# Fitting a minibinder to a YceI family protein

How can a small helical protein cover greasy side chains without stranding the charged groups beside them? That is the problem at this site on a YceI family protein from Croceimicrobium, where phenylalanines and isoleucines lie among acidic, basic and polar residues. Burying a nonpolar surface is generally favorable, but a polar group taken out of water needs a new partner.

Target sequence: MKKLFLFLLVLGQISLKAQNVDLEKSKVNFEISNLGFNTVEGSFSGLDGKLYLNMDAVHKSILKVCLEVNSIETGIAKRDEHLKSEDFFWLDKHPQICFNGDKFKYLGDHHWQVSGYLNIRGISKYITVALTYKDDILECEFMLNRFDYELGSDISTFTAGKEVEIKVHLEKKAA

Starting binder, 70 residues: SSLEEYADTPEGFLQYLKDRLLSRLAAAAAARGGPDEEADQQLIFEYEELAIRFDKNDDNPAVVLDALEQ

The two are predicted to dock like this:
Amino acid sequence: MKKLFLFLLVLGQISLKAQNVDLEKSKVNFEISNLGFNTVEGSFSGLDGKLYLNMDAVHKSILKVCLEVNSIETGIAKRDEHLKSEDFFWLDKHPQICFNGDKFKYLGDHHWQVSGYLNIRGISKYITVALTYKDDILECEFMLNRFDYELGSDISTFTAGKEVEIKVHLEKKAA
Amino acid sequence: SSLEEYADTPEGFLQYLKDRLLSRLAAAAAARGGPDEEADQQLIFEYEELAIRFDKNDDNPAVVLDALEQ
Repeated sequence: MKKLFLFLLVLGQISLKAQNVDLEKSKVNFEISNLGFNTVEGSFSGLDGKLYLNMDAVHKSILKVCLEVNSIETGIAKRDEHLKSEDFFWLDKHPQICFNGDKFKYLGDHHWQVSGYLNIRGISKYITVALTYKDDILECEFMLNRFDYELGSDISTFTAGKEVEIKVHLEKKAA
Repeated sequence: SSLEEYADTPEGFLQYLKDRLLSRLAAAAAARGGPDEEADQQLIFEYEELAIRFDKNDDNPAVVLDALEQ
């Protein structure tokens, strides 16, 4: 009975760590130029997945995270509806944006380089990003070209810039 | 005369839209005694919608000109 009870406690802890990204404390922010002068700022939430960066066994690391497209917020509800349409994120067919880490490099001093597949609007691209991971917090900043993912392909670069600045904040759930 | 400033090119017309927007932002700020981010973003969004409509309709000024007369 003691061994069975201890075994069940260990399984319970393993189950709690299967998906360990803190949805409430994790967020993606983005910025894009607008009308040749303005900056549109927005965010995504609903981040869920697994974050396990092991500097002592780099090949065992895991970074698999999805966000909910329906969570998009730019401060203007009508713009948010536009961005969920087929011209942009196409919520009805592609409800999530996901990153799946493939290759991990520890660079020292809490710095990492991670390569993997970013899927937006059903299009997967292999990307490499620099990030920091300290105290169960991952922070990352990178640029992407919206046309690589067919986001507003018929919208001029004057109306919406080509490059989108992405800032990611991920936190692990408390143990 | 402001209509005469835009060219028969898509880039010229989009620049015309921007110039109209910047004039309206400046006038609104002067009337209030300063900028108001929320009000400014709403006005910018109105012109964003016009620019999108223009982009998506073969760069045709006619689809937006009536809205600009207001």

All structures here are computed, and each change in binding reflects how a model that predicts structures rates the variant's interface, with nothing measured.

At the start, binder helix 1 lays L14, K18, L21 and L22 against the patch formed by target F37 and F158. Binder helix 2 runs past a more mixed surface, including target N34, K78, R79, D87 and the loop around S156. Each round makes swaps in the baseline, the best binder so far.

## The aromatic patch and the face of helix 2

Round 1 pairs K18->Q with Q42->R, and predicted binding is essentially unchanged. Like the lysine, binder Q18 lies against target F37 and F158, and it adds a hydrogen bond to the backbone of target L35. Binder position 42 gives up a faint contact with target I76. A positive charge at 18 thus seems dispensable, and the baseline stays.

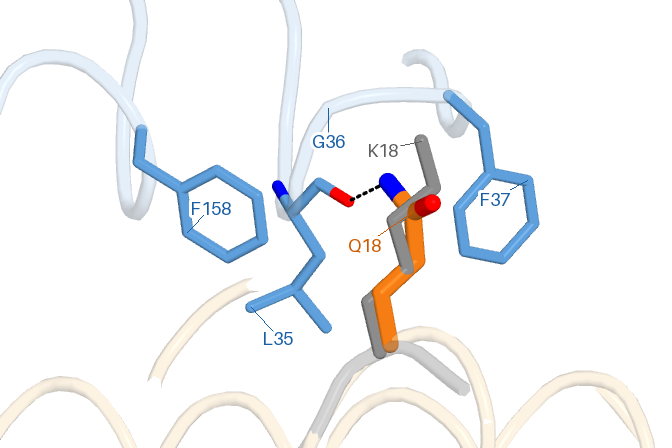
K18->Q beside target L35, F37 and F158, with the old side chain gray, the new one orange and target residues blue. In every panel, a dashed line is a polar contact in that particular model; the text counts only contacts that most of the models share.

Round 2 makes Q41->G and Q42->H, and the variant is predicted to bind far more weakly. Both helix 2 glutamines only graze target I76, with Q41 also near target N38. The variant cannot be placed reliably on the target, so its contacts are unknown. Glycine may destabilize the helix, though the histidine could also be responsible.

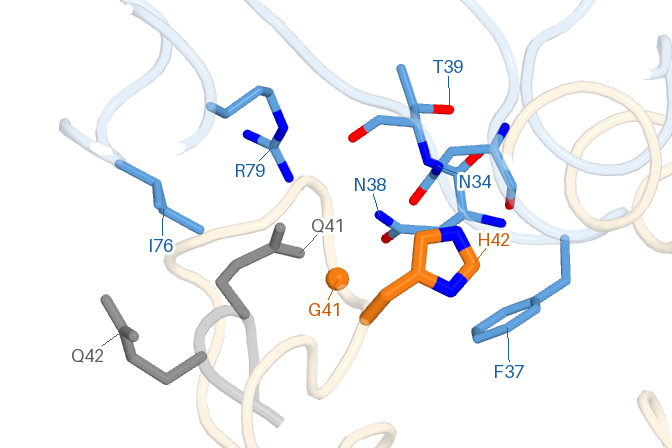
Q41->G and Q42->H, laid onto the earlier design's pose near target N38, I76 and R79.

In round 3, K18->Y and D55->E give a poorer predicted binder. Binder Y18 still meets both target phenylalanines, but binder L22 loses touch with target F37. Binder E55 keeps the aspartate's hydrogen bonds to target S156 and T159 while leaving target I155. Either the bulky ring or the longer acid may disturb the fit.

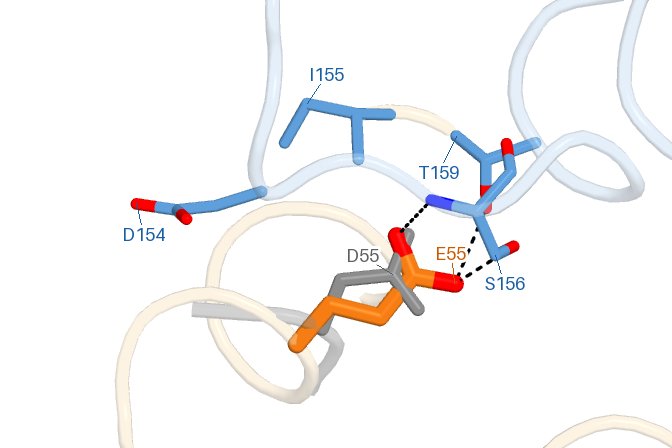
D55->E beside target I155, S156 and T159.

Round 4 tries L21->I with A51->H, which is expected to hurt badly. Binder I21 still touches target F37. Where the small A51 rests against target T159, histidine hydrogen-bonds to it and reaches target L35 and F158, while binder K18 loses F158. The ring may crowd a tight space, or the branched isoleucine may suit helix 1 poorly. New contacts need not mean a better fit.

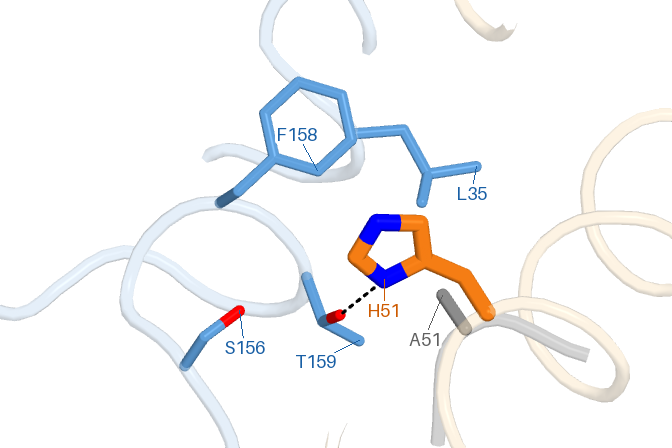
A51->H among target L35, S156, F158 and T159.

## Outlying positions and the polar center

Round 5 introduces S23->A and D58->P, and the result is predicted to bind more tightly. Neither position has a lasting contact with the target, before or after, but binder K56 gains a salt bridge to target D154. The effect is probably indirect: alanine favors a helix, and proline may stiffen the loop after helix 2 while removing a negative charge. Both swaps enter the baseline.

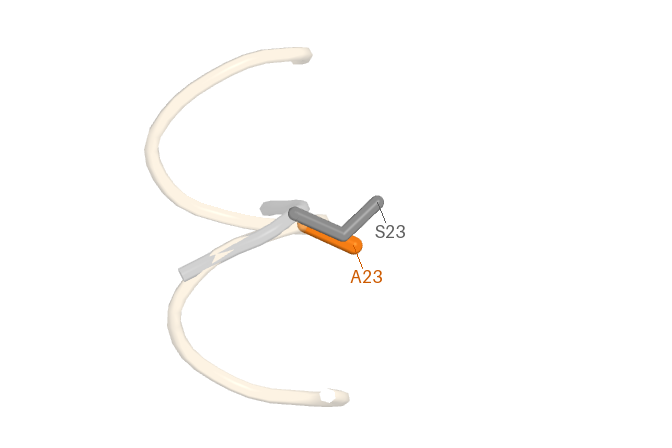
S23->A, with no target residue close enough to draw.

Round 6 combines E48->W with D55->E and leaves predicted binding about level. Binder E48 hydrogen-bonds to target N34 and forms a salt bridge with target R79. Tryptophan keeps the N34 bond, spreads over target R79, F88 and T159, and bonds to the T159 backbone. Binder E49 trades target K78 for H82, which binder I52 now also touches. The added burial may simply offset the lost ion pairs.

Binder E55 again preserves the hydrogen bonds to target S156 and T159, so glutamate is tolerated here, at least in this company. Neither swap is kept.

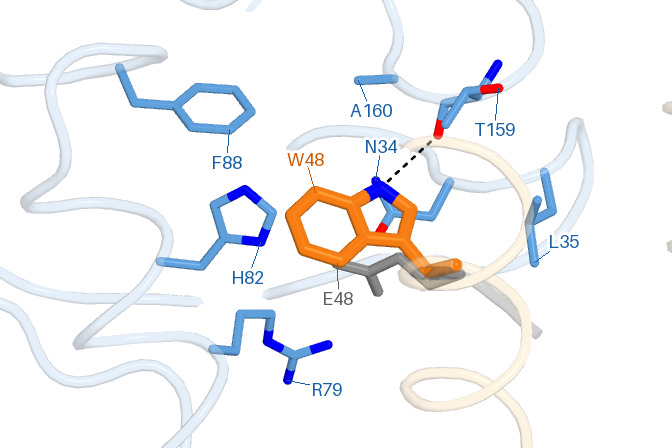
E48->W among target N34, R79, F88 and T159.

In round 7, K18->R and P61->K are predicted to strengthen binding. Binder R18 lies against target F37 and F158 as the lysine does, and binder Q15 now reaches F158, although binder Q41 loses a hydrogen bond to target N38. Arginine's flat, charged end is generally a good partner for aromatic rings. Position 61 makes no stable contact, but replacing its proline could affect helix 3, so the credit cannot be assigned. Both swaps join the baseline.

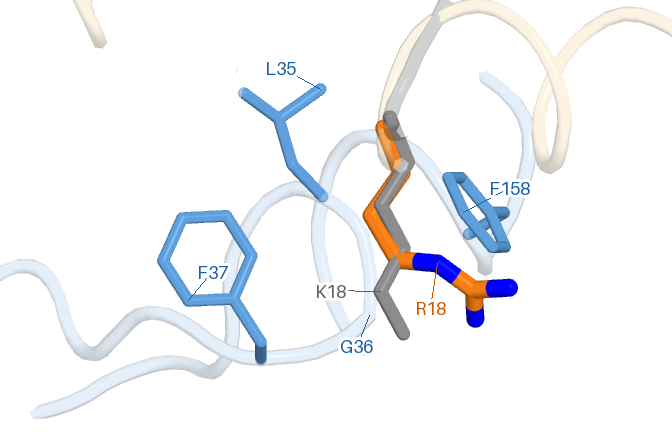
K18->R beside target F37 and F158.

Round 8 brings L14->M and E48->H, a pair predicted to weaken binding. Binder M14 retains the leucine's contact with target F158. Binder H48 keeps the bond to target N34 but loses the salt bridge to target R79. Since the tryptophan variant manages without that bridge, its loss is an incomplete explanation. Histidine may fit poorly, or the more flexible methionine may cost something.

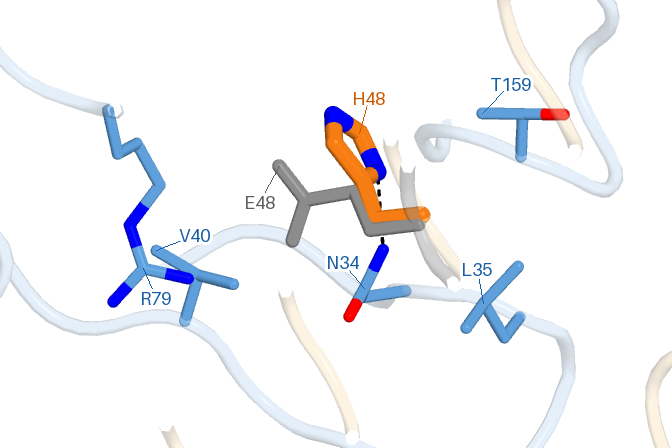
E48->H near target N34, R79 and T159.

## The rim and the side of the helix 2 contact

Round 9, with S1->M and A28->N, makes no real difference to predicted binding. These binder positions, at the chain's start and in helix 1, stay clear of the target in both forms, so the baseline stands.

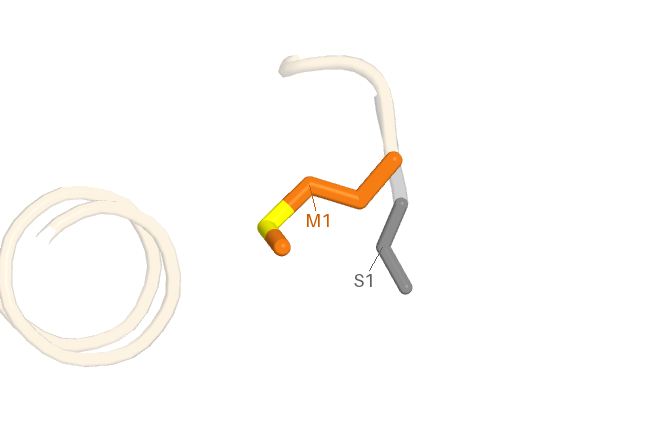
S1->M, with no target residue near enough to show.

Q15->F and D66->E, in round 10, are expected neither to help nor to hurt. Binder F15 touches target F158, as the glutamine does, and position 66 in helix 3 is outside the interface. Putting one ring beside another brings no evident gain, and the pair is dropped.

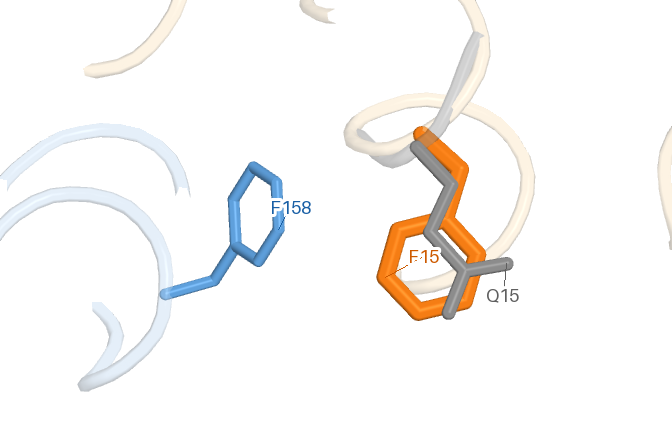
Q15->F next to target F158.

Round 11 makes F45->L and K56->Y, producing a variant predicted to bind more weakly. Binder F45 spans target I76, K78 and R79, whereas leucine reaches only I76. Binder Y56 hydrogen-bonds to target H82 and D87 and touches target D154 and I155, but it cannot form the lysine's salt bridges to those aspartates. Reduced coverage and lost charge pairing are both plausible causes.

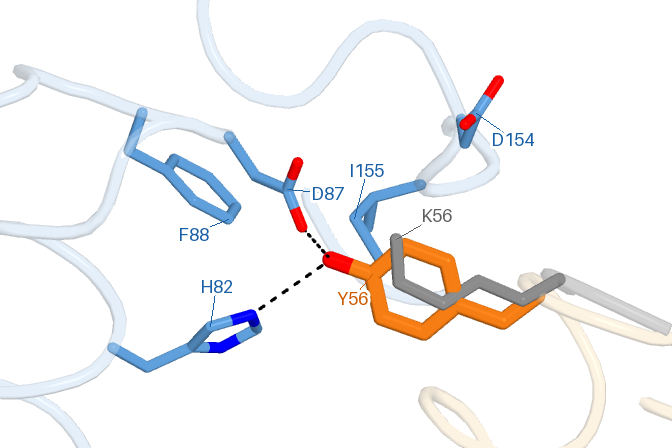
K56->Y among target H82, D87, D154 and I155.

Round 12 joins E5->D to Q15->F, and predicted binding holds steady. Binder position 5 is in a loop with no target partner, and F15 again meets target F158. Binder Q41 regains its hydrogen bond to target N38 without apparent benefit, so nothing is carried forward.

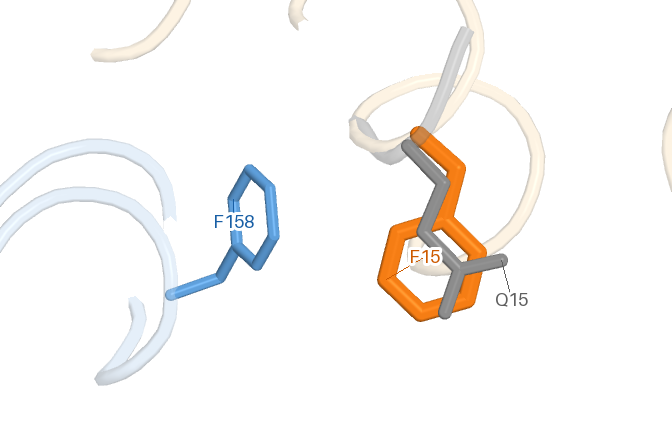
Q15->F alongside target F158.

With L17->I and D66->E, round 13 yields an equally good predicted binder. Both swaps preserve the side chain's character, and neither position engages the target. The baseline remains.

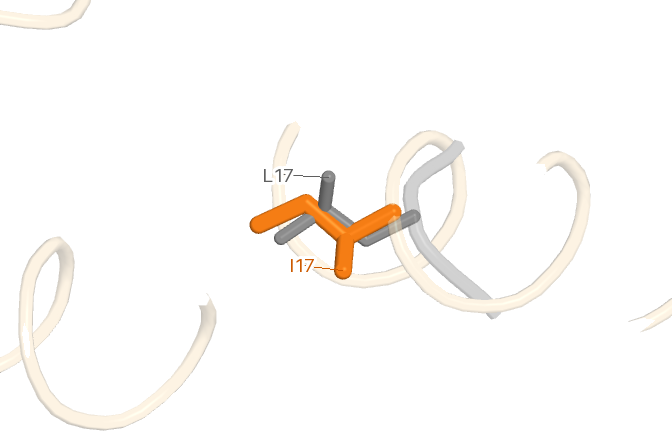
L17->I, with no target residue within drawing range.

Round 14 tests Q15->F with R53->K, again with little change in predicted binding. The ring at binder position 15 takes over the contact with target F158. Position 53, although in helix 2, has no steady partner as either basic residue. The swaps are set aside.

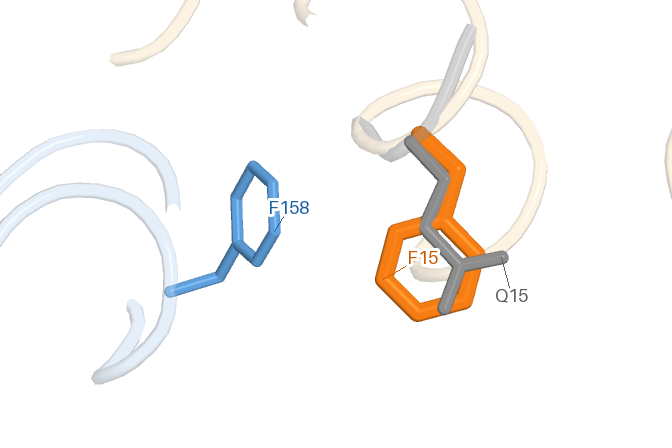
Q15->F with target F158.

## The polar center and the N-terminal loop

In round 15, Q41->V and E48->S are predicted to leave binding much as it is. Binder V41 settles against target I76, which the glutamine only brushes. Binder S48 keeps the bond to target N34 but gives up the salt bridge to target R79. Binder E49 loses its bridge to target K78, and both it and I52 gain interactions with target H82. Binder Q15 and L25 slip off target F158 and F37, respectively.

The valine may compensate for these losses, but evidently the R79 salt bridge is not essential in the model. The baseline is retained.

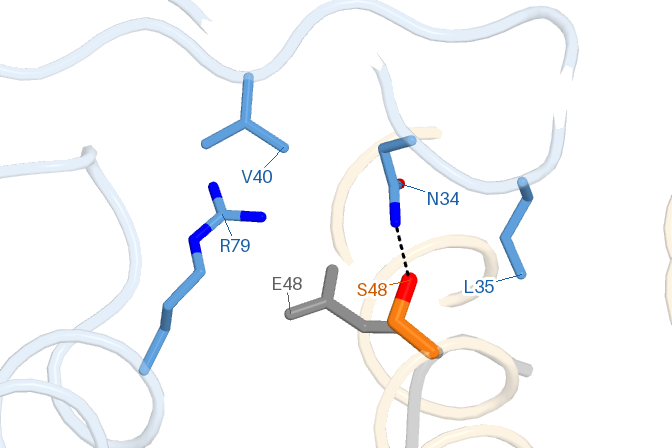
E48->S near target N34 and R79.

Round 16 makes E4->S and R53->K, with no appreciable effect on predicted binding. Neither binder position contacts the target consistently, and removing the loop's charge at position 4 seems to matter little. Neither swap is adopted.

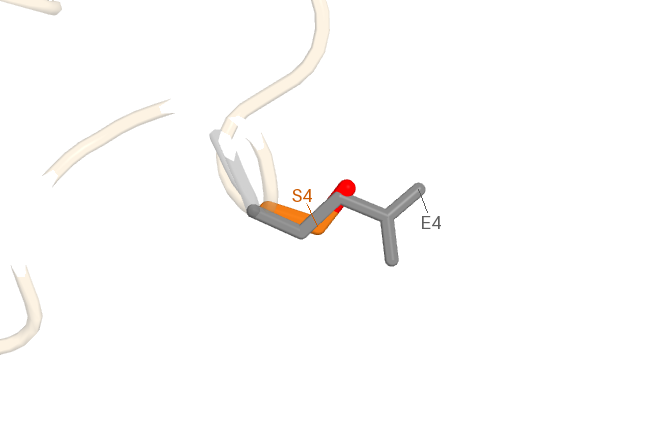
E4->S, with no target residue close enough to appear.

Round 17 pairs E4->S with Q15->F and is expected to bind about as well as the baseline. Binder S4 stays off the target, while F15 touches target F158. With every partner swap tried, phenylalanine at 15 brings no gain, perhaps because this rim position buries little of the ring.

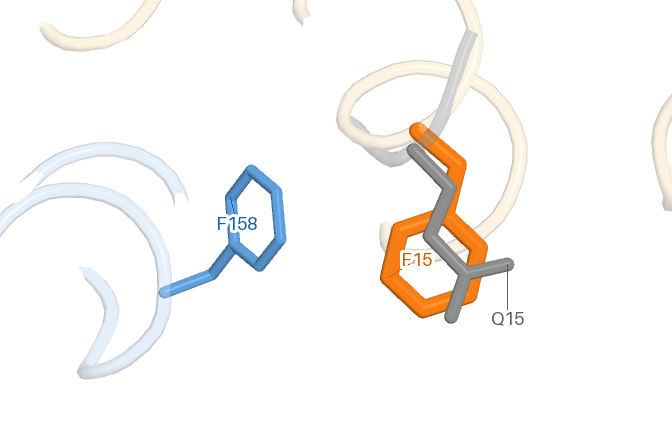
Q15->F beside target F158.

## What the target wants

The best design is the round 7 baseline, carrying S23->A, D58->P, K18->R and P61->K. It is a better predicted binder than the start, and its interface is modelled with confidence.

Final binder: SSLEEYADTPEGFLQYLRDRLLARLAAAAAARGGPDEEADQQLIFEYEELAIRFDKNPDNKAVVLDALEQ

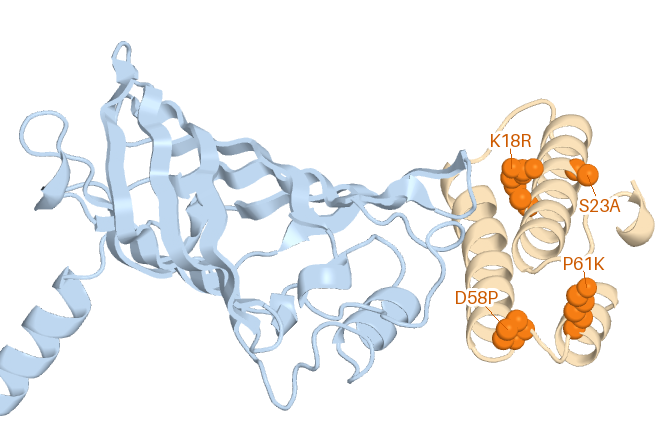
The whole final complex, with the target pale blue, the binder pale orange and side chains that differ from the start shown as orange spheres.

On helix 1, the predictions favor nonpolar cover for the target's phenylalanines: binder L14 for F158, and L21, L22 and L25 for F37. Arginine at binder position 18 spans both rings, and glutamine suffices at 15.

On helix 2, they favor a broad aromatic at 45 across target I76, K78 and R79, a small residue at 51 against target T159, and a lysine at 56 for target D87 and D154. An acid at 55 bonds to target S156 and T159. Position 48 bonds to target N34 in every form tried, and glutamate, tryptophan and serine all appear workable. Binder I44, E49 and I52, never swapped, meet target F37, K78 and I155, respectively. Away from the target, the predictions favor keeping A23, P58 and K61, which may support the binder's shape.

The swaps to avoid are known only as pairs. The largest predicted losses come from Q41->G with Q42->H and from L21->I with A51->H. Smaller but clear ones come from K18->Y with D55->E, L14->M with E48->H, and F45->L with K56->Y.